Mutating a nanobody against LolB

The target was the lipoprotein insertase outer membrane protein LolB from an unclassified Gilvimarinus.

Target sequence: MKFTPACGVSPNSKLGRLTLIIAFLLCLTHCAPTPPKPQVDDAEHQRQRLAQLHDWQLQGKLGIRLPDDNGSARLSWRQSKTDVNLSLSGPLGRGRIVIEGNAQQVSLKQAGEPELVARDVESLLYQATGWQLPVSLLSDWVKGIPAPDTPRTELTYTPEGLLSSFEQSGWRLSFKRHQWVDGFVLPGYVRADKIQTEQAPIGNDSADTQMDVRLVLSIHQWNPGLD

Starting nanobody, numbered sequentially along the chain: DVQLVESGGGSVQAGGSLRLSCAASGRDFDPDAMAWFRQAPGKEREFVVAINFLLESTSYADSVKGRFTISVDNAKDTVYLQMNSLKPEDTAVYYCAAIHGPLFGLPNEYYWGLGTQVTVSS

A model of the two together, with the target as the first chain:
């Protein structure tokens, strides 16, 4: 659809300004179709479809908060069944870390550093950072669904029936900015907070950041499926 | 190019209030966090407060908790620091910073404003 020239007209009076406002509002309703939002029944079906989605890509930012450190990176993540390619880079694309592999072996490559190799991404990150991050669960969590075969509790939903939070494997997951992408409803923001079992916090920050381990994916592009 | 411009500094009596602003400009301005630092004469620059947009967290230095509040406008291009119950010890040049935090040894980036003077008289 072509954008109409009405948006480029300068009003010369209060009446002309009102006419432009009305015309602008009408243009907004015709400039792009709003994708349909899933209803509650559709949302459960969508979650079942997402559980079967084994080939996908995403791009965005990864944020990590640890007790003694925090940081972020630009993220490109491709998953094809057990094959993984995950690329992290600094601001403006400076520096680059590539994690890639399959069900038998993964590697971490960074210019000027020795290659690290492990059986899986979780082992690789433990070797590299000393932290056990739930990457195998994260491949389902990023799609806005619980990982399979592990109990989940404390489920909450948006008014549209989309899963907005749950607890699984000692983490609390939160989701927002859902959008319709190629027949799937996928989150634009995924947050995982490690559940604290009444330990004293290391620092005295705000109540929502005390002594916590947090993973965040802020996703600006999804490509579900590789067809 | 990112530019940060602080404003709202000045002189105030102890117990008073000031509100600092930090306006950001430049293309591709999408920092992970915004922060305020301060530097008193003859001292090292010290952390005051940060708000991390990506991680959705706010952190205050102990010396300002309960007295200072950071906030952001809807467009995330202006950051405010409300300073209440000011003390002479708060006298410093206050700097706004935009932060791209590193992960796993990736390079970090800080963008600094030029600073605004805050003077608190007894």
């Amino acid at each position: 659809m072509k954008f109409t020239p009405a948006c480029g007209v300068s009003p010369n009076s209060k009446l002309g300004r009102l006419t432009l406002i009305i015309a602008f509002l009408l243009c907004l309703t015709h400039c792009a179709p709003t994708p349909p939002k899933p209803q509650v029944d559709d949302a459960e079906h969508q979650r079942q479809r997402l559980a079967q989605l084994h080939d996908w890509q995403l791009q965005g930012k990864l944020g990590i908060r640890l007790p003694d450190d925090n940081g972020s990176a630009r993220l490109s993540w491709r998953q094809s069944k057990t094959d993984v390619n995950l690329s992290l880079s600094g601001p403006l694309g400076r520096g680059r870390i590539v994690i890639e592999g399959n069900a038998q072996q993964v590697s971490l490559k960074q210019a000027g550093e020795p290659e690290l190799v492990a059986r899986d991404v979780e082992s690789l990150l433990y070797q590299a950072t000393g932290w056990q991050l739930p990457v195998s669960l994260l491949s389902d969590w990023v799609k806005g669904i619980p990982a399979p075969d592990t109990p989940r509790t404390e489920l909450t939903y948006t008014p549209e029936g989309l899963l907005s939070s749950f607890e699984q494997s000692g983490w609390r997951l939160s989701f927002k900015r859902h959008q319709w992408v190629d027949g799937f409803v996928l989150p634009g923001y995924v947050r995982a907070d490690k559940i604290q079992t009444e330990q004293a916090p290391i620092g005295n920050d705000s109540a929502d950041t005390q002594m916590d381990v947090r993973l965040v994916l802020s996703i600006h592009q999804w490509n579900p499926g590789l067809d | 190019d990112v530019q940060l411009v602080e404003s709202g500094g000045g002189s105030v009596q102890a117990g008073g209030s000031l509100r600092l602003s930090c306006a950001a400009s430049g293309r591709d301005f999408d920092p992970d966090a915004m922060a305020w630092f301060r530097q008193a004469p003859g001292k090292e620059r010290e952390f005051v407060v940060a708000i991390n947009f990506l991680l959705e967290s706010t952190s205050y230095a102990d010396s300002v908790k309960g007295r200072f509040t950071i906030s952001v406008d809807n467009a995330k291009d202006t950051v405010y620091l409300q300073m209440n119950s000011l003390k002479p010890e708060d006298t410093a040049v206050y700097y706004c910073a935009a932060i791209h935090g590193p992960l796993f040894g990736l390079p970090n980036e800080y963008y600094w404003g030029l600073g605004t003077q805050v003077t608190v008289s007894s």

Every structure here was predicted, and every verdict on binding was computed from those models rather than measured.

The first step changed the nanobody's Asp30 to Leu in CDR1 and Phe104 to Leu in CDR3. Asp30 had formed a salt bridge and a backbone hydrogen bond with target Lys61, while Phe104 lay against target Ile64, Leu88 and Thr129. With both mutations in place, predicted binding was weaker than for the starting design, which remained the parent. The pose shifted, Leu30 kept only the backbone bond, and Leu104 ended up against target Asp69. Losing either the charge pair or the aromatic packing could have been responsible.

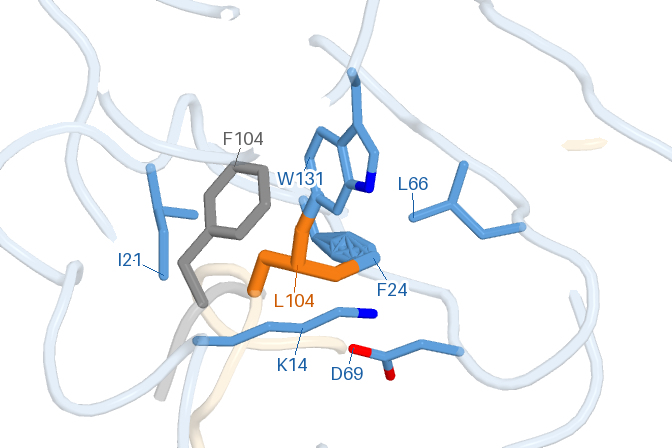
Phe104 to Leu near target Leu66, Asp69 and Trp131, with the old binder laid onto the new pose, the old side chain gray, the new one orange and target residues blue. Here and below, any dashes link polar atoms that lie close in one sampled model; a bond that most other predictions lack is treated as absent in the text.

The second step combined Asp30 to Trp with Leu103 to Ile. Asp30 had paired with target Lys61, and Leu103 in CDR3 had touched target Ile64, Gly71, Ser72 and Ala73, bonding backbone to backbone with Ser72. The computed effect on binding was severely detrimental. No reliable pose emerged, so there were no new contacts to interpret.

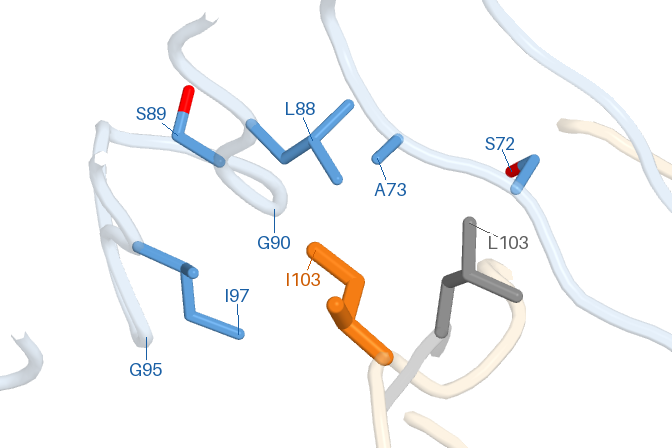
Leu103 to Ile, with target Ser72, Ala73, Leu88, Ser89 and Ile97.

Next came Thr58 to Ala, at a CDR2 position with no consistent target contact. This was predicted to be unfavorable for binding. Ala58 did not engage the target either, but the nanobody's Leu54 and Glu56 lost their hydrogen bonds to target Tyr189, and Glu56 lost its salt bridge to target Lys176, although Leu54 gained contact with target Leu62. The threonine may have helped hold CDR2 in shape.

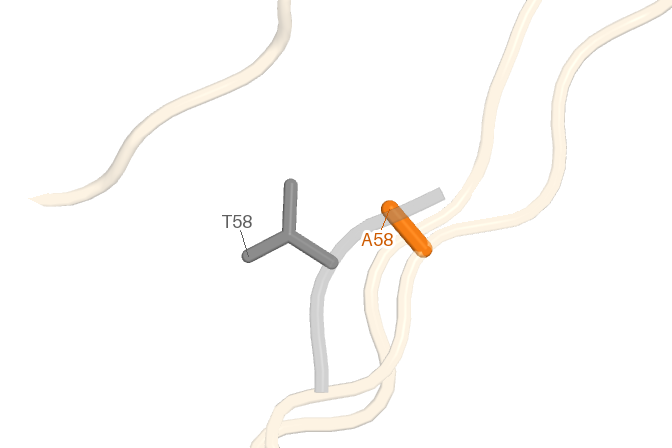
Thr58 to Ala, with no target residue near enough to draw.

The fourth step took Leu54 to Val in CDR2. The leucine had rested on the target's strand residues Lys61, Gly63 and Val216, with a backbone hydrogen bond to Tyr189. With this mutation, affinity was expected to stay about where it was, and the parent was kept. In a shifted pose, Val54 touched target Lys61 and Ser72, while the nanobody's Glu56 traded target Arg191 for Arg177. Gains and losses apparently balanced.

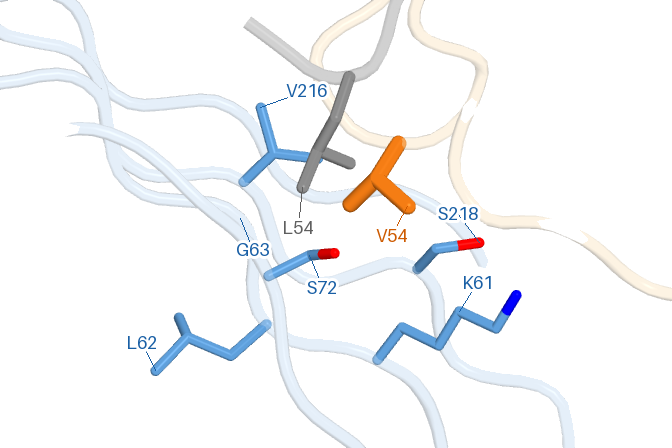
Leu54 to Val, with target Lys61, Gly63, Ser72 and Val216.

The fifth step made Leu103 to Ile alone, replacing the leucine that lay along target Ile64 and Gly71 to Ala73. The variant was predicted to bind on par with the parent and was not carried forward. Ile103 retained only the contact with target Ala73, so the others seemed dispensable in this setting. That pointed to Trp30, alone or in combination, as the trouble in the second step.

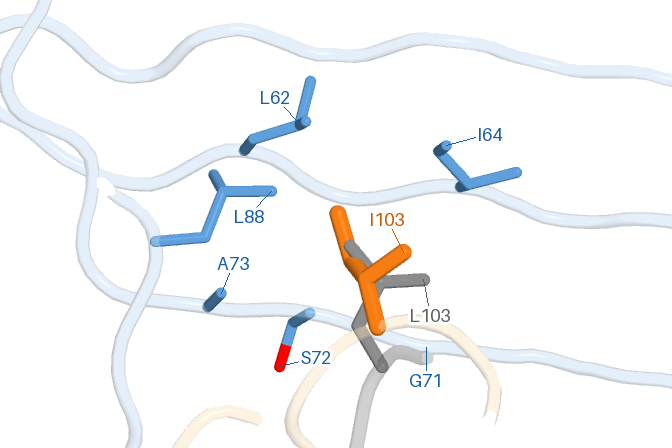
Leu103 to Ile, with target Ile64, Gly71, Ser72 and Ala73.

The sixth step changed Asn108 to Pro, at a CDR3 position that made no lasting contact with the target. With proline in place, modelled binding was stronger, and this design became the parent. Pro108 made no steady contact either, but the loop rearranged. The nanobody's Pro102 settled against target Asn70 and Gly71 and took over the backbone pairing with target Ser72 from its neighbors Gly101 and Leu103. Leu103 now faced target Ala73, Ser89 and Gly95, and Phe104 sat among target Leu88, Ile97, Thr129 and Trp131. Proline restricts the backbone, and it plausibly favored a better-fitting loop conformation.

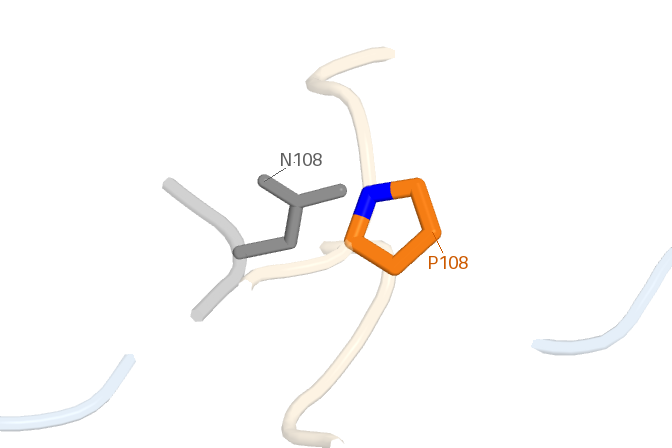
Asn108 to Pro, with no target residue within drawing range.

The seventh step paired Asp32 to Tyr with Leu103 to Ile. Asp32 in CDR1 had made a salt bridge to target Lys61 and a hydrogen bond to target Ser72, and Leu103 had touched target Ala73, Ser89 and Gly95. The predicted effect was strongly detrimental, and the nanobody could not be placed with confidence. Exchanging a small, paired acid for a bulky ring may have been costly, but the tyrosine was never tested alone.

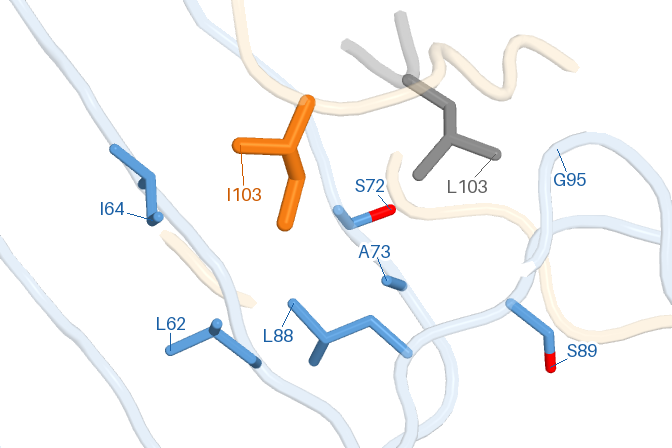
Leu103 to Ile, with target Ala73, Leu88, Ser89 and Gly95.

The eighth step changed Glu56 to Gln and Ser57 to Tyr in CDR2. Glu56 had paired with target Lys176 and leaned on Tyr189, while Ser57 only grazed target Arg65. The pair was computed to be neutral for binding and was not kept. Gln56 lost the salt bridge but stayed on target Tyr189, with a hydrogen bond to Arg191 and a backbone bond to Arg214. Tyr57 lay against target Arg65 and hydrogen-bonded to Asn70. These contacts may have made up for the missing charge.

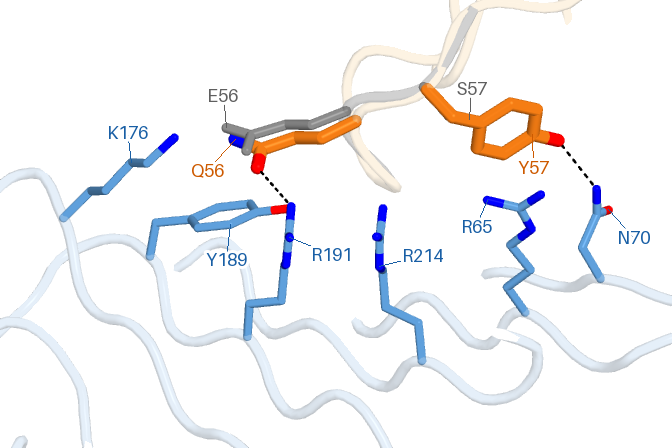
Glu56 to Gln and Ser57 to Tyr, the old binder laid onto the new pose, with target Arg65, Asn70, Lys176, Tyr189, Arg191 and Arg214.

The ninth step tried Leu54 to Val on the Pro108 parent, where the leucine still touched target Lys61, Gly63 and Val216 and made a backbone bond to Tyr189. Affinity was again expected to stay put, and the parent stood. Val54 touched only target Lys61, but the nanobody's Asp30 gained a salt bridge to target Arg74, and its Asp32 packed against target Ser72. The longer reach of leucine seemed unnecessary.

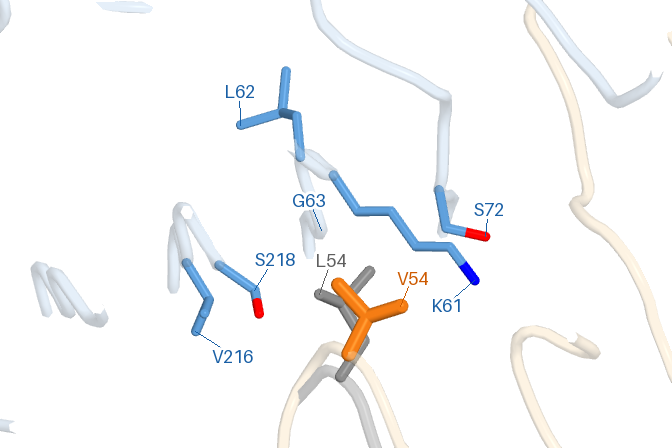
Leu54 to Val, with target Lys61, Leu62, Gly63 and Val216.

The tenth step combined Asp30 to Trp with His100 to Val. Asp30 had been salt-bridged to target Lys61, and His100 in CDR3 had rested on Pro91 in a target loop. The variant was predicted to bind far more weakly than the parent. The pose moved, with Val100 still on target Pro91 and Trp30 holding only the backbone bond to target Lys61. Every design lacking Asp30 had fared poorly, which suggested that its charge mattered, although another mutation was always present.

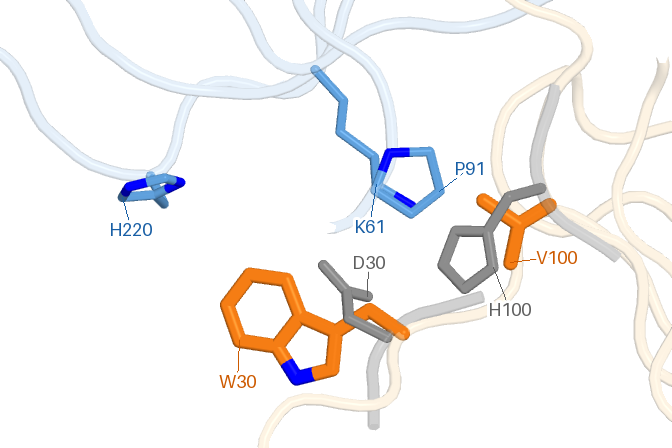
Asp30 to Trp and His100 to Val, with target Lys61, Pro91 and His220.

The eleventh step changed Gly101 to Leu and Phe104 to Gly. Gly101 had made a backbone hydrogen bond to target Ser72, and Phe104 had nestled among target Leu88, Ile97, Thr129 and Trp131. With both in place, predicted binding was about the same as for the parent, which was retained. The pose shifted, and Gly104 made only a backbone bond to target Asp69. Leu101 took over from the nanobody's Pro102 on target Asn70, Gly71 and Ser72, while Leu103 returned to target Ile64, Gly71 and Ser72. This alternative arrangement may have offset the loss of the ring.

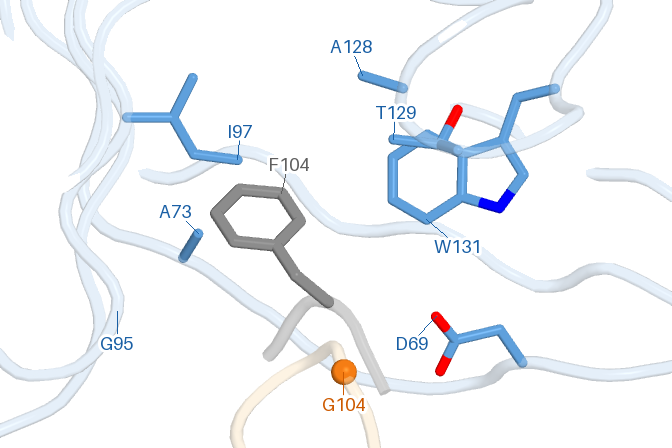
Phe104 to Gly, with target Asp69, Ile97, Thr129 and Trp131.

The twelfth step made Leu103 to Ile alone on the Pro108 parent, where the leucine touched target Ala73, Ser89 and Gly95. The modelled effect on binding was detrimental. Ile103 reached target Ser89 and Gly90 but no longer Ala73 or Gly95. Since the same mutation had been neutral in the starting design, the rearranged loop probably had less tolerance for a side chain branched close to the backbone.

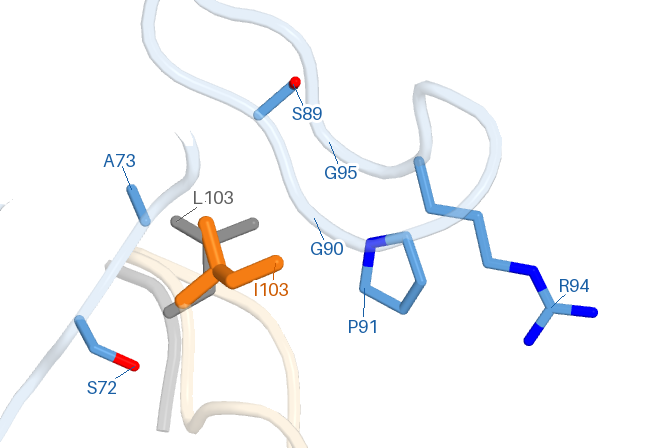
Leu103 to Ile, with target Ala73, Ser89, Gly90 and Gly95.

The thirteenth step took Leu55 to Lys. This CDR2 leucine had covered target Gly63, Ile64, Arg65 and Val216, with a backbone hydrogen bond to Arg214. The mutation was predicted to be highly unfavorable, and it gave no trustworthy pose. A likely reason was that it brought a positive charge onto a largely nonpolar patch of sheet flanked by target arginines.

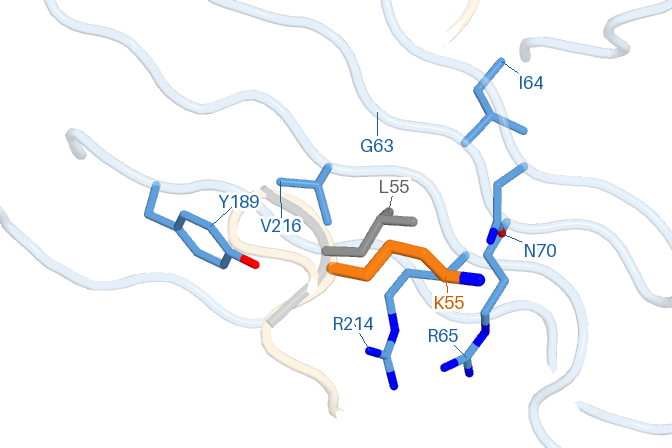
Leu55 to Lys, the variant laid onto the earlier design's pose, with target Gly63, Ile64, Arg65, Arg214 and Val216.

The fourteenth step joined Leu54 to Val with Phe104 to Tyr. Leu54 had lain on target Lys61, Gly63 and Val216, and Phe104 on target Leu88, Ile97, Thr129 and Trp131. With these mutations, affinity was expected to increase, and the design became the parent. Val54 touched only target Lys61, which also gained a backbone bond from the nanobody's Pro31. Tyr104 preserved the ring's contacts, added target Gly95 and hydrogen-bonded to the backbone of target Leu88. Because Val54 alone had been neutral on the same parent, the tyrosine probably supplied the gain, adding a polar anchor without giving up packing.

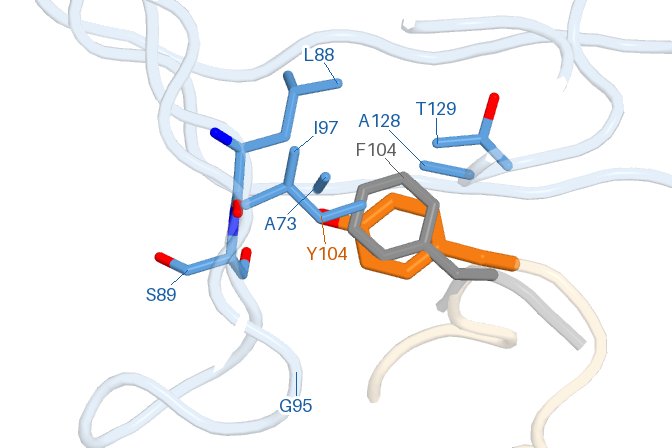
Phe104 to Tyr, with target Leu88, Gly95, Ile97 and Thr129.

The fifteenth step changed Tyr104 to Gln, replacing the residue that bonded to target Leu88 and fitted against Gly95, Ile97, Thr129 and Trp131. The variant was predicted to bind much more weakly than the parent. Gln104 touched target Thr129 and hydrogen-bonded to the backbone of Ala128 in the same helix, but the remaining packing was gone. A hydrogen bond from a flexible side chain was apparently no substitute for the ring.

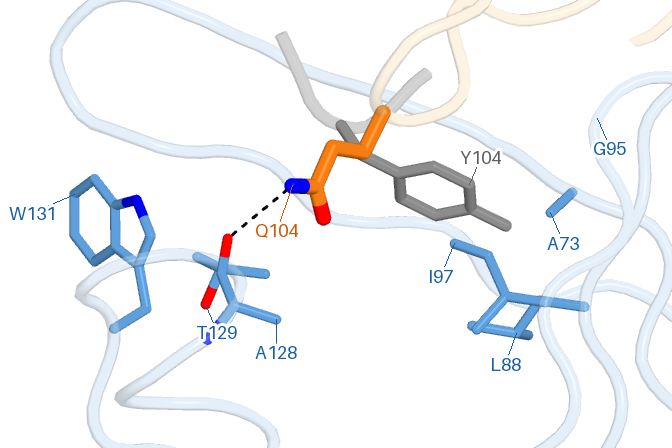
Tyr104 to Gln, with target Leu88, Ile97, Ala128, Thr129 and Trp131.

The sixteenth step took Gly101 to Thr, where the glycine had only brushed target Ser72. With threonine in place, computed binding was far weaker than for the parent. Thr101 took over the contact with target Gly71 and the backbone pairing with Ser72 from the nanobody's Pro102, and Ser57 in CDR2 lost its hydrogen bond to target Arg65. Leu101 had been part of a similar exchange at no net cost alongside Gly104, so the exchange alone did not explain the result. It may have been costly only with threonine, or with a ring at position 104 to accommodate.

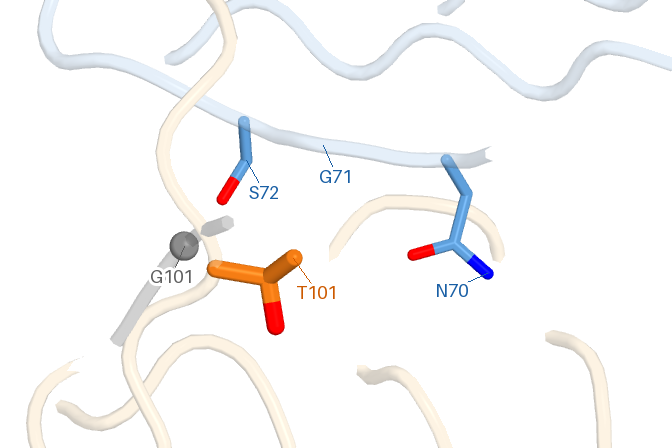
Gly101 to Thr, with target Asn70, Gly71 and Ser72.

The seventeenth step changed Tyr104 to Gly, removing the side chain seated among target Leu88, Gly95, Ile97, Thr129 and Trp131. The predicted effect was sharply detrimental. Gly104 made no persistent contact, and the neighboring Leu103 came away from target Gly90. Glycine had been tolerated here together with Leu101 and a shifted pose, but this time nothing seemed to compensate for the vacated pocket.

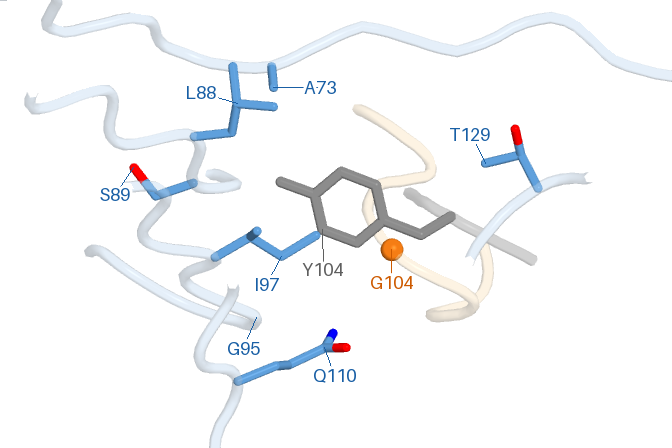
Tyr104 to Gly, with target Leu88, Gly95, Ile97 and Thr129.

The best design overall came from the fourteenth step and carried Leu54 to Val, Phe104 to Tyr and Asn108 to Pro. It was predicted to bind far better than the starting nanobody, with moderate confidence in the modelled interface.

Final sequence: DVQLVESGGGSVQAGGSLRLSCAASGRDFDPDAMAWFRQAPGKEREFVVAINFVLESTSYADSVKGRFTISVDNAKDTVYLQMNSLKPEDTAVYYCAAIHGPLYGLPPEYYWGLGTQVTVSS

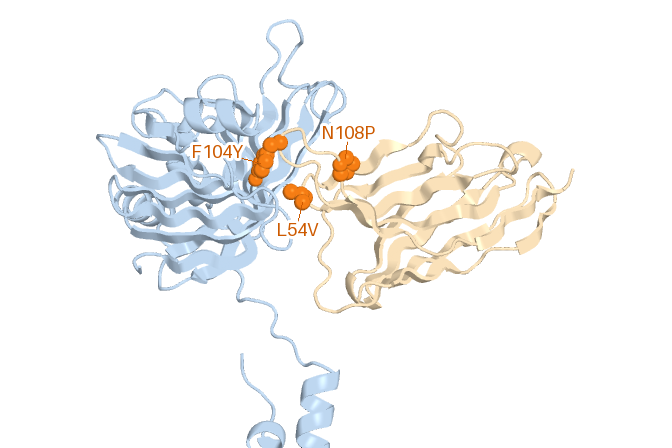
The whole final complex, with the target pale blue, the nanobody pale orange and the side chains that differ from the start as orange spheres.

Against this target, the predictions favored a CDR3 that placed an aromatic side chain, best of those tried a tyrosine, at position 104, packed among target Leu88, Gly95, Ile97, Thr129 and Trp131 and bonded to the Leu88 backbone. Around it they favored Gly101, Pro102 paired with the backbone of target Ser72, leucine at 103, and Pro108, which appeared to shape the loop from outside the interface. The nanobody's His100 on target Pro91 and Glu109 against target Arg94 completed that side, though neither was tested alone.

Elsewhere, the favored design met the target's basic residues with acids, Asp30 and Asp32 at target Lys61 and Glu56 at target Lys176 and Arg177, and kept the hydrophobic Leu55 on target Gly63, Ile64 and Val216. Binder position 54 accepted leucine or valine, and positions 56 and 57 tolerated glutamine and tyrosine together. The predictions argued against lysine at 55, alanine at 58, threonine at 101, isoleucine at 103 once Pro108 was present, and removing the ring at 104 without compensation. Less certainly, since those mutations only came paired with others, they also argued against giving up the CDR1 aspartates.